The target was large ribosomal subunit protein uL22, from the Terrabacteria group: MEAKAVTKYIGISATKMRYVVELVKDKKVEDAVNLLSLTPKYAAVYVKKAIQSAAANASNNLKIKEDDLFISKIYVTQGPTQKRFRPRARGRADRERKRSSHLFVWVSDGKTEEVKKIGSKSKS

The starting antibody Fv, numbered sequentially along each chain, was: VH: EVQLQQSGPELVKPGASVKMSCKASGYTSKYYFMHWVKQKPGQGLEWIGFIISGLPVIKYNEKFKGKATLTSDKSSSTAYMELSSLTSKDSAVYYCARLRNPLSPESYWGQGTTLTVSS VL: DVLMTQTPLSLPVSLGDQASISCRSSQSLDDDDDKLLLEWYLQKPGQSPKLLIYKASNRFSGVPDRFSGSGSGTDFTLKISRVEAEDLGVYYCFQEQFFLFTFGGGTKLEIK

This is the structural model for those sequences.
Amino acid sequence: MEAKAVTKYIGISATKMRYVVELVKDKKVEDAVNLLSLTPKYAAVYVKKAIQSAAANASNNLKIKEDDLFISKIYVTQGPTQKRFRPRARGRADRERKRSSHLFVWVSDGKTEEVKKIGSKSKS
Amino acid sequence: EVQLQQSGPELVKPGASVKMSCKASGYTSKYYFMHWVKQKPGQGLEWIGFIISGLPVIKYNEKFKGKATLTSDKSSSTAYMELSSLTSKDSAVYYCARLRNPLSPESYWGQGTTLTVSS
Amino acid sequence: DVLMTQTPLSLPVSLGDQASISCRSSQSLDDDDDKLLLEWYLQKPGQSPKLLIYKASNRFSGVPDRFSGSGSGTDFTLKISRVEAEDLGVYYCFQEQFFLFTFGGGTKLEIK
């Protein structure tokens, strides 16, 4: 059985998000949350929140203990890029582009035969 | 009170492999980054890679891919580094280090393991 | 790959002098998404490296206030206001980007 969480329009580039996502692929939810708590990156905060949200969905809706969950699928897509101008000191032109990303997380207990995909609950 | 105790000095012949250890004590955390660093005599520090203790999560400096292999043992709180196909260029002091992170503001280094590769 | 260039390679001083050590990165370490990881280490002869400064400017616990760090972007500086004999050794800057870590080449602080 599996549960999902989707977080869209994260104000961090897909590239930065992917470096953090690669640390936690296929890991147990408990291990991933502990690892991301060690990781000094803002992207780690968003990835941790999304994993916890997917785990909460599994716990609340499927009655699966967090100890039994692992990250079965996780990936990042590129979101919209904004160009913006700010009054500021000279030399900051390269910070005029603001990238974003979308994060998709699935958690599972490994018992996929019984999984019913009736009306996915996770939406952005 | 965290301590990193490294294995003793090694004297080996070219072409051999060596496996050195770094045992951590005083930790209550299950997971931490363990870094490995090389220093040739009279030269600077060179980052080799890290392993996250307790997980198969490893990152290498490209220069050391194929040369170094990082592993860990959860039950003994010990990280390992194996160096293969040794040459005289591998003669160095090798450190393990736990660097600062959000959950632990401390910085700890092992005492170093001296590797001498000689005929 | 971020390269860290330290200057000077050797810095001869008299005790009591001010010392200044530069570290320059090949790309900006400014990070409006993440915490800056720019650190300074001192390695005294025969010892393991010890942390002096983290986040470019924060002194680590037990480090005397004669040590100060500054800088942003690509240019970082470590200053010692009054060099003491215990300060002699090799200084390294250290950075992280994308889980890849790099030491600078080192600066040897030594007596004239």

All the structures and binding outcomes here came from computation, and none was measured.

The first mutant, VH F33R in CDR-H1, was predicted to be tolerated. Phenylalanine had rested against target L35 and L38, whereas arginine only grazed target T39. VH Y31 reached target L38 instead, perhaps offsetting the loss. The starting design remained the running best.

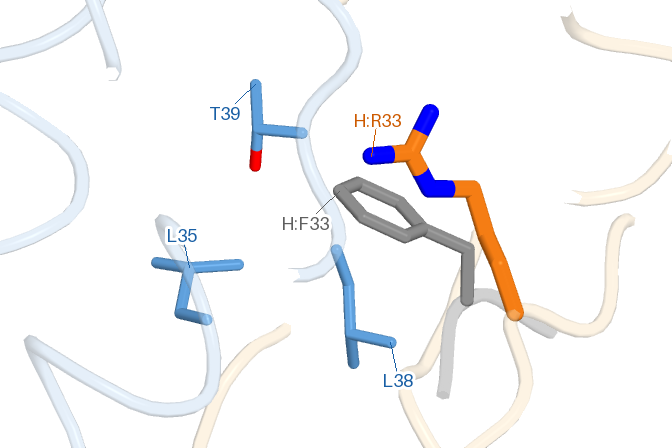
VH F33R beside target L35, L38 and T39, with the old side chain gray, the new one orange and target residues blue. Throughout, dashed lines are the polar contacts of just the one model drawn; some don't hold up in repeat predictions, and the text doesn't count them.

With VH F33Y, predicted affinity rose sharply. Tyrosine kept an aromatic ring against target L38, while VH N101 and L103 gained contacts with target P40 and T39, respectively. The benefit may have come from better seating of the neighboring CDR-H3. This became the running best.

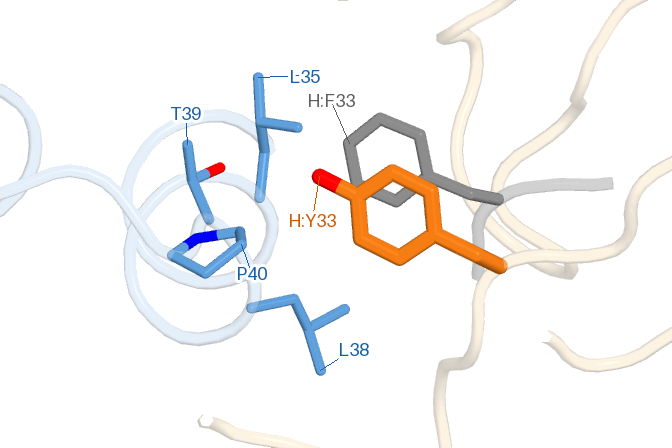
VH F33Y with target L35, L38, T39 and P40.

VL F99T, in CDR-L3, was predicted to destabilize the complex severely. The ring had spanned target Y19, V20 and L23 on a helix, along with loop residues T39 and K41. Threonine, presumably too small for that largely hydrophobic patch, reached only Y19. The salt bridge from VL E96 to target K41 also disappeared.

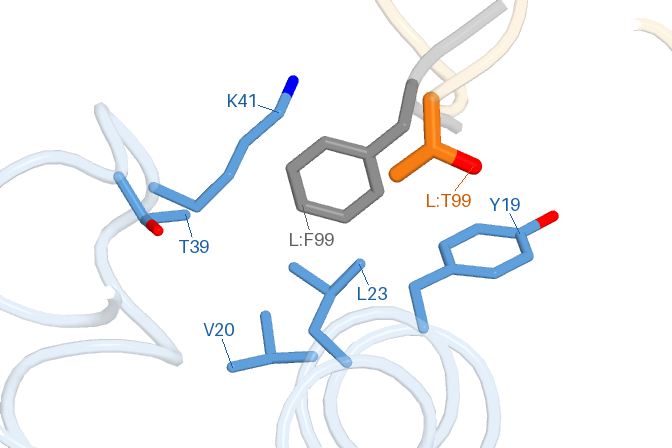
VL F99T with target Y19, V20, L23, T39 and K41.

VH N101Q, in CDR-H3, was predicted to bind worse. Asparagine had touched target P40, but the longer glutamine found no lasting partner. VH P102 and L103 also lost contacts along target L38 to P40, suggesting that the extra methylene unsettled the loop.

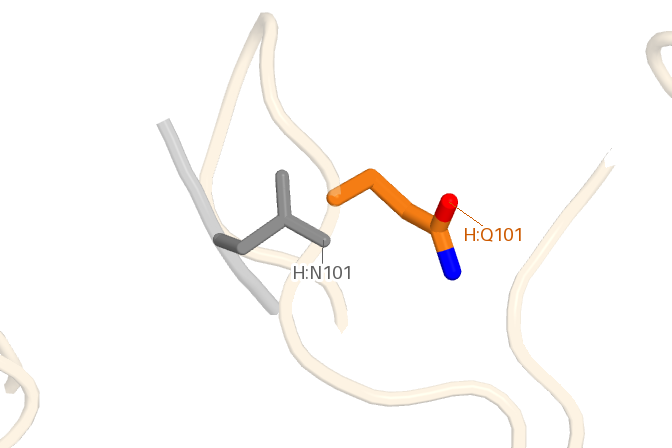
VH N101Q, with the old binder overlaid on the new pose and no target residue near enough to draw.

The combination of VH P56I/N101E/L103F and VL F99E was predicted to be highly damaging. No reliable binding pose emerged. Putting a carboxylate on the hydrophobic patch beneath VL F99 was a plausible cause, but the mutations could not be judged separately.

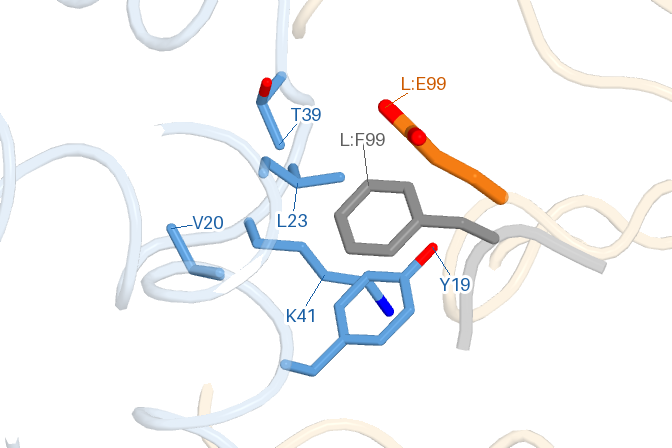
VL F99E with target Y19, V20, L23, T39 and K41.

Predicted affinity fell steeply with VL E96Y. Glutamate had formed a salt bridge with target K41, and the uncharged tyrosine lay against target P40 instead, which VH N101 and L103 no longer touched. VL D34 took over the pairing with K41, so the cost probably involved the disturbed CDR-H3 as well as the lost charge.

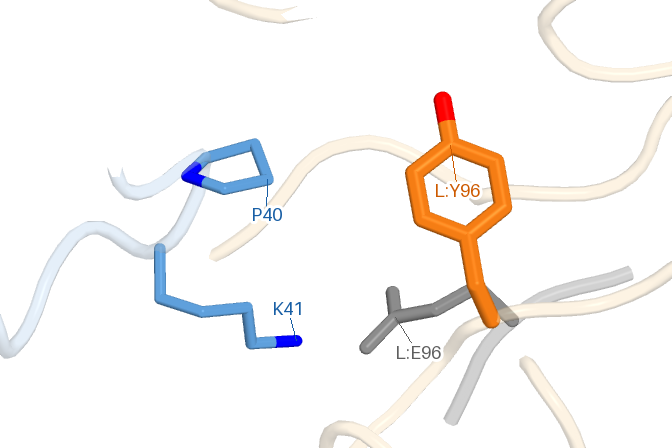
VL E96Y with target P40 and K41.

VH P56D/N101T/L103E with VL K35E was predicted to bind much worse. VH L103 had covered target L38, T39 and P40, whereas glutamate merely brushed S37 and L38. VH T101 made little contact, VL E35 made no persistent one, and the VL E96 salt bridge was lost. VH D56 did have a backbone hydrogen bond to target K27. Trading hydrophobic contact for charge likely contributed, though no mutation was isolated.

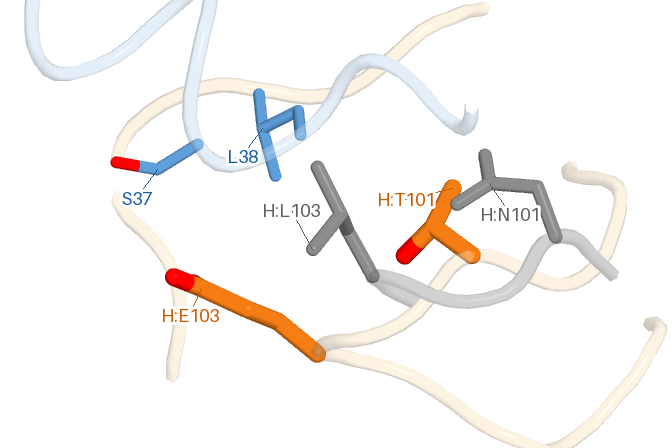
VH L103E/N101T with target S37 and L38, the old binder overlaid on the new pose.

VH Y31I/Y33R/L55I with VL D30L was predicted to destabilize the complex greatly. Isoleucine at VH 31 could not keep tyrosine's hydrogen bond to target N34, and VH I55 retained target D31 but lost N34 and L35. VH R33 still met target L38, and VL 30 stayed out of contact. The pose shifted and CDR-H3 lost contacts, leaving no single culprit.

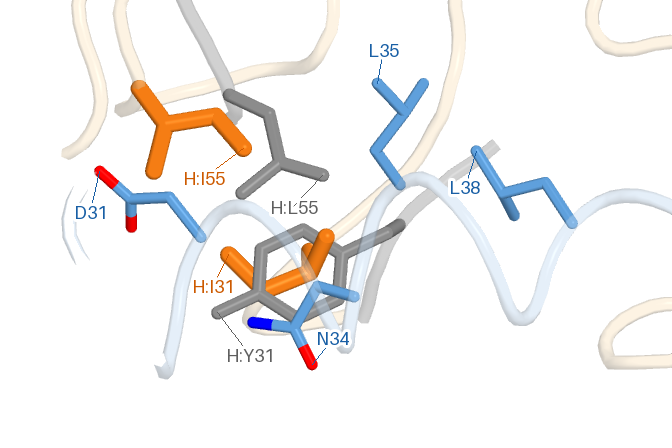
VH L55I/Y31I with target D31, N34, L35 and L38.

For VH Y33H/P56T with VL D32S/E96L, predicted affinity dropped a long way. The complex could not be modelled with confidence. The mutations removed the acids that had paired with target K16 and K41 and altered the ring against target L38, any of which might have mattered.

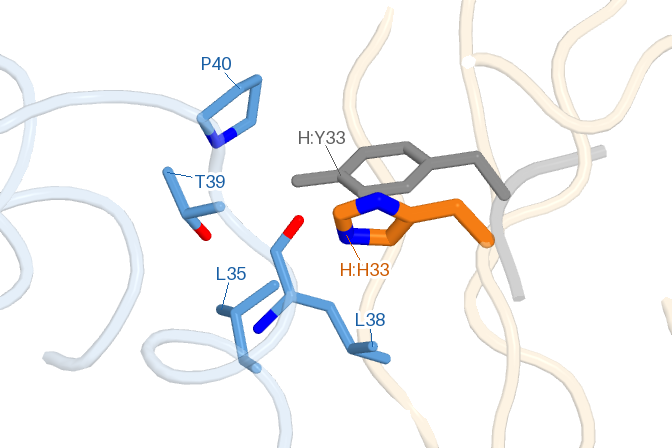
VH Y33H with target L35, L38, T39 and P40.

VH V57I, in CDR-H2, was predicted to be advantageous. Valine had touched target L35, and isoleucine kept that contact while also reaching target K27. The added methyl group probably filled the space better, although VH Y31 lost its hydrogen bond to target N34. This mutant became the running best.

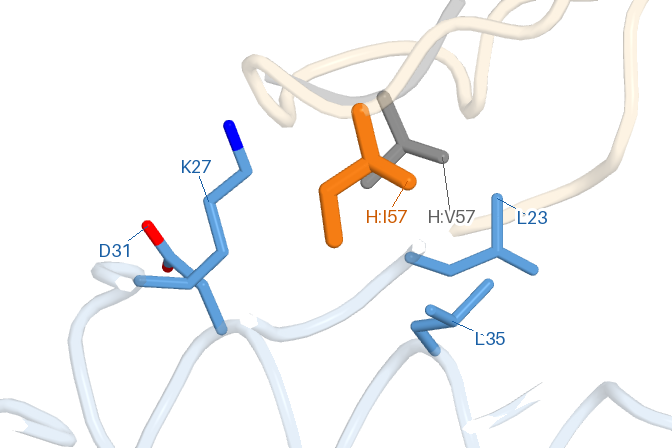
VH V57I with target L23, K27, D31 and L35.

VL F98D left predicted affinity about the same. Aspartate preserved phenylalanine's contact with target Y19 and added a salt bridge to target K16. An exposed ion pair may have been worth no more than the ring it replaced, and the mutation was not kept at this point.

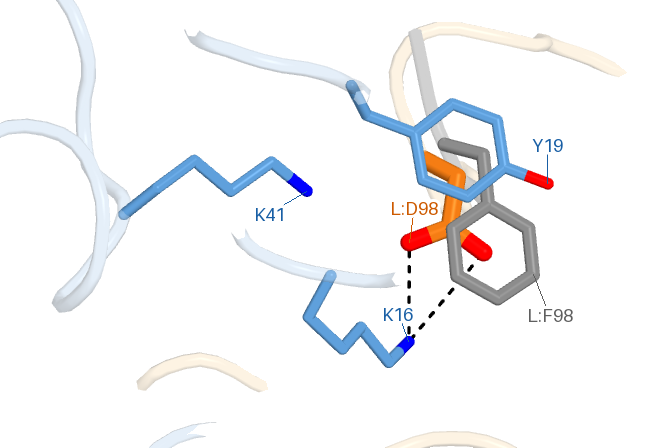
VL F98D with target K16, Y19 and K41.

VH Y31T/P56S/P102K with VL E96N was predicted to bind far worse. Again there was no dependable pose. A lysine replaced the proline against target P40 just as the acid paired with target K41 was removed. Charge repulsion was therefore possible, but so was loosening of the loops that had each lost a proline.

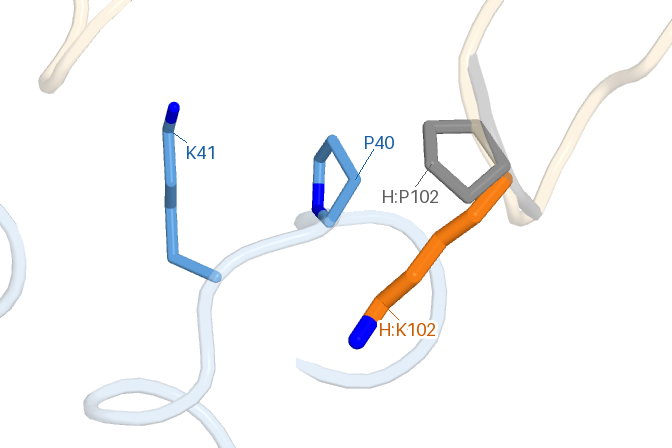
VH P102K with target P40 and K41.

VH G54E was predicted to destabilize the complex. Neither residue made sustained contact with the target. Elsewhere, VH Y31 and Y33 gained contacts while VH I57, N101 and L103 lost some. An acid in a loop facing target D31 may have been unfavorable, but the contacts gave no clear explanation.

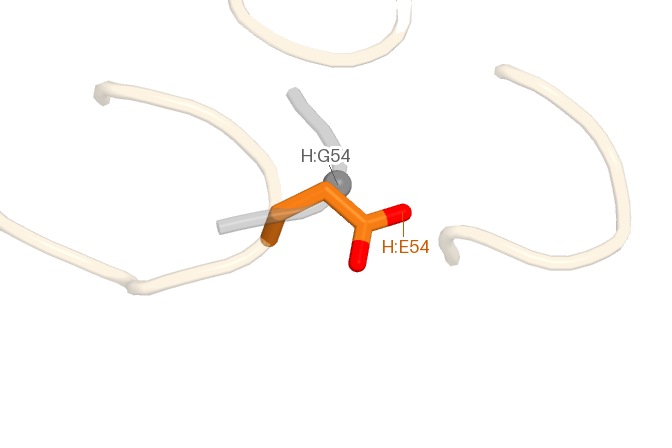
VH G54E, with no target residue close enough to be shown.

VL D34E, in CDR-L1, was predicted to be tolerated. Aspartate had only skimmed target Y42, and the longer glutamate leaned against target K41 without forming a salt bridge. The running best was unchanged.

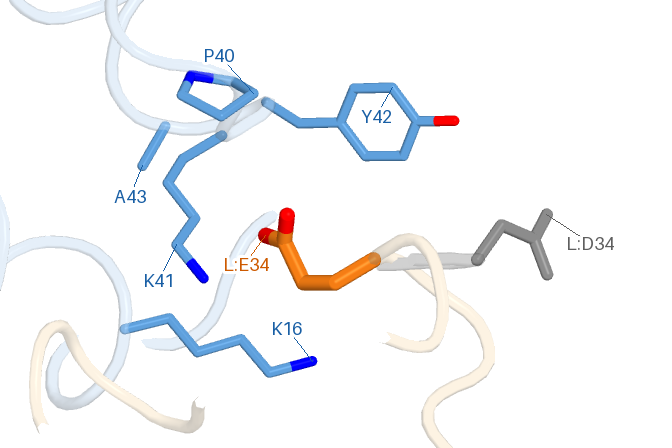
VL D34E with target K16, P40, K41, Y42 and A43.

VH I52V/S53P/G54Q with VL F98D was predicted to stabilize the complex. VH V52 kept the contact with target L35, and VH P53, like the serine before it, stayed off the target. VH Q54 formed a hydrogen bond to target D31, as did VH Y31. A neutral amide can donate such a bond, which the earlier glutamate ordinarily could not. VL D98 again paired with target K16. Since VL F98D alone had been neutral, the gain probably involved CDR-H2, though none of those mutations could be credited individually. The whole set entered the running best.

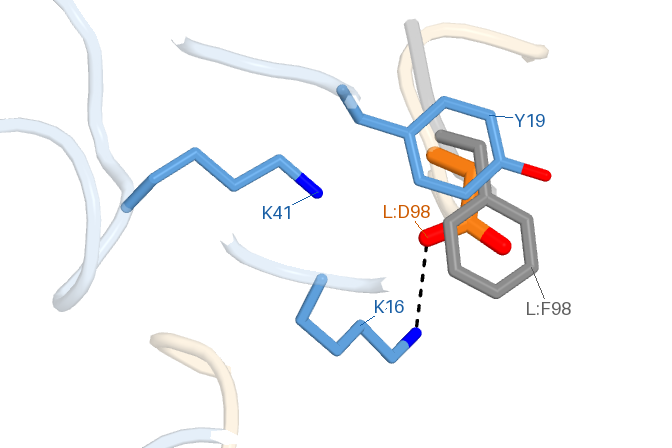
VL F98D with target K16, Y19 and K41.

VL D98S was predicted to bind about equally well. Serine stayed against target Y19 but gave up the salt bridge to target K16, and the hydrogen bond from VL Q97 to that lysine also went. This again suggested that the ion pair added little. Aspartate was retained.

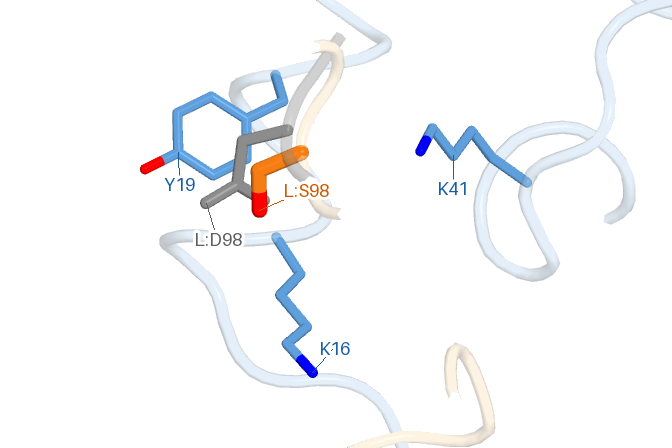
VL D98S with target K16, Y19 and K41.

VL D34E, on this newer background, made no appreciable difference to predicted affinity. Aspartate had lightly touched target K16, K41 and Y42, and glutamate brushed only Y42, consistent with a peripheral position. It was not carried forward.

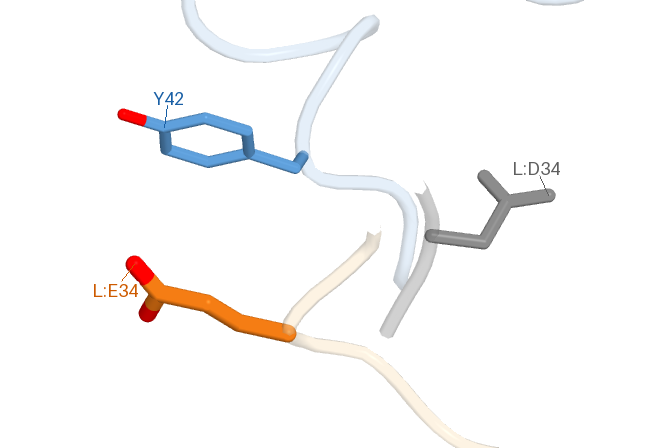
VL D34E with target Y42, the old binder overlaid on the new pose.

The best design overall carried VH F33Y/I52V/S53P/G54Q/V57I and VL F98D. It had a confidently modelled interface and was predicted to bind far better than the starting Fv.

Its sequence was: VH: EVQLQQSGPELVKPGASVKMSCKASGYTSKYYYMHWVKQKPGQGLEWIGFIVPQLPIIKYNEKFKGKATLTSDKSSSTAYMELSSLTSKDSAVYYCARLRNPLSPESYWGQGTTLTVSS VL: DVLMTQTPLSLPVSLGDQASISCRSSQSLDDDDDKLLLEWYLQKPGQSPKLLIYKASNRFSGVPDRFSGSGSGTDFTLKISRVEAEDLGVYYCFQEQDFLFTFGGGTKLEIK

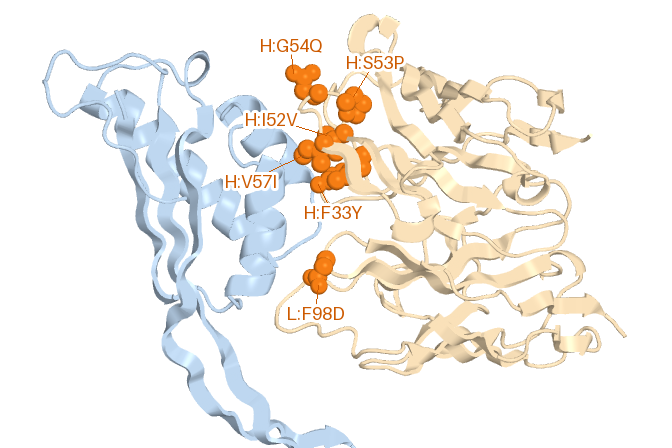
The final complex, with the target pale blue, the binder pale orange and side chains that differ from the start as orange spheres.

Taken together, the predictions favored hydrophobic coverage with well-placed polar partners around it. The patch at target Y19, V20 and L23 called for a large nonpolar side chain like VL F99, with VL E96 nearby to pair with target K41. Tyrosine was preferred at VH 33, where it finally covered target L35 and L38 and hydrogen-bonded to T39. VH N101, P102 and L103 held the stretch from target S37 to P40. Aliphatic side chains at VH 52, 55 and 57 suited the surface of target L23, K27 and L35, while neutral donors at VH 31 and 54 met target D31.

VL 34 accepted either acid, and VL 98 accepted phenylalanine, aspartate or serine, so an extra salt bridge to target K16 brought no clear predicted gain. The predictions argued against shrinking VL F99, replacing the acid at VL 96, lengthening VH N101, placing glutamate at VH 54, and changing several anchoring residues at once.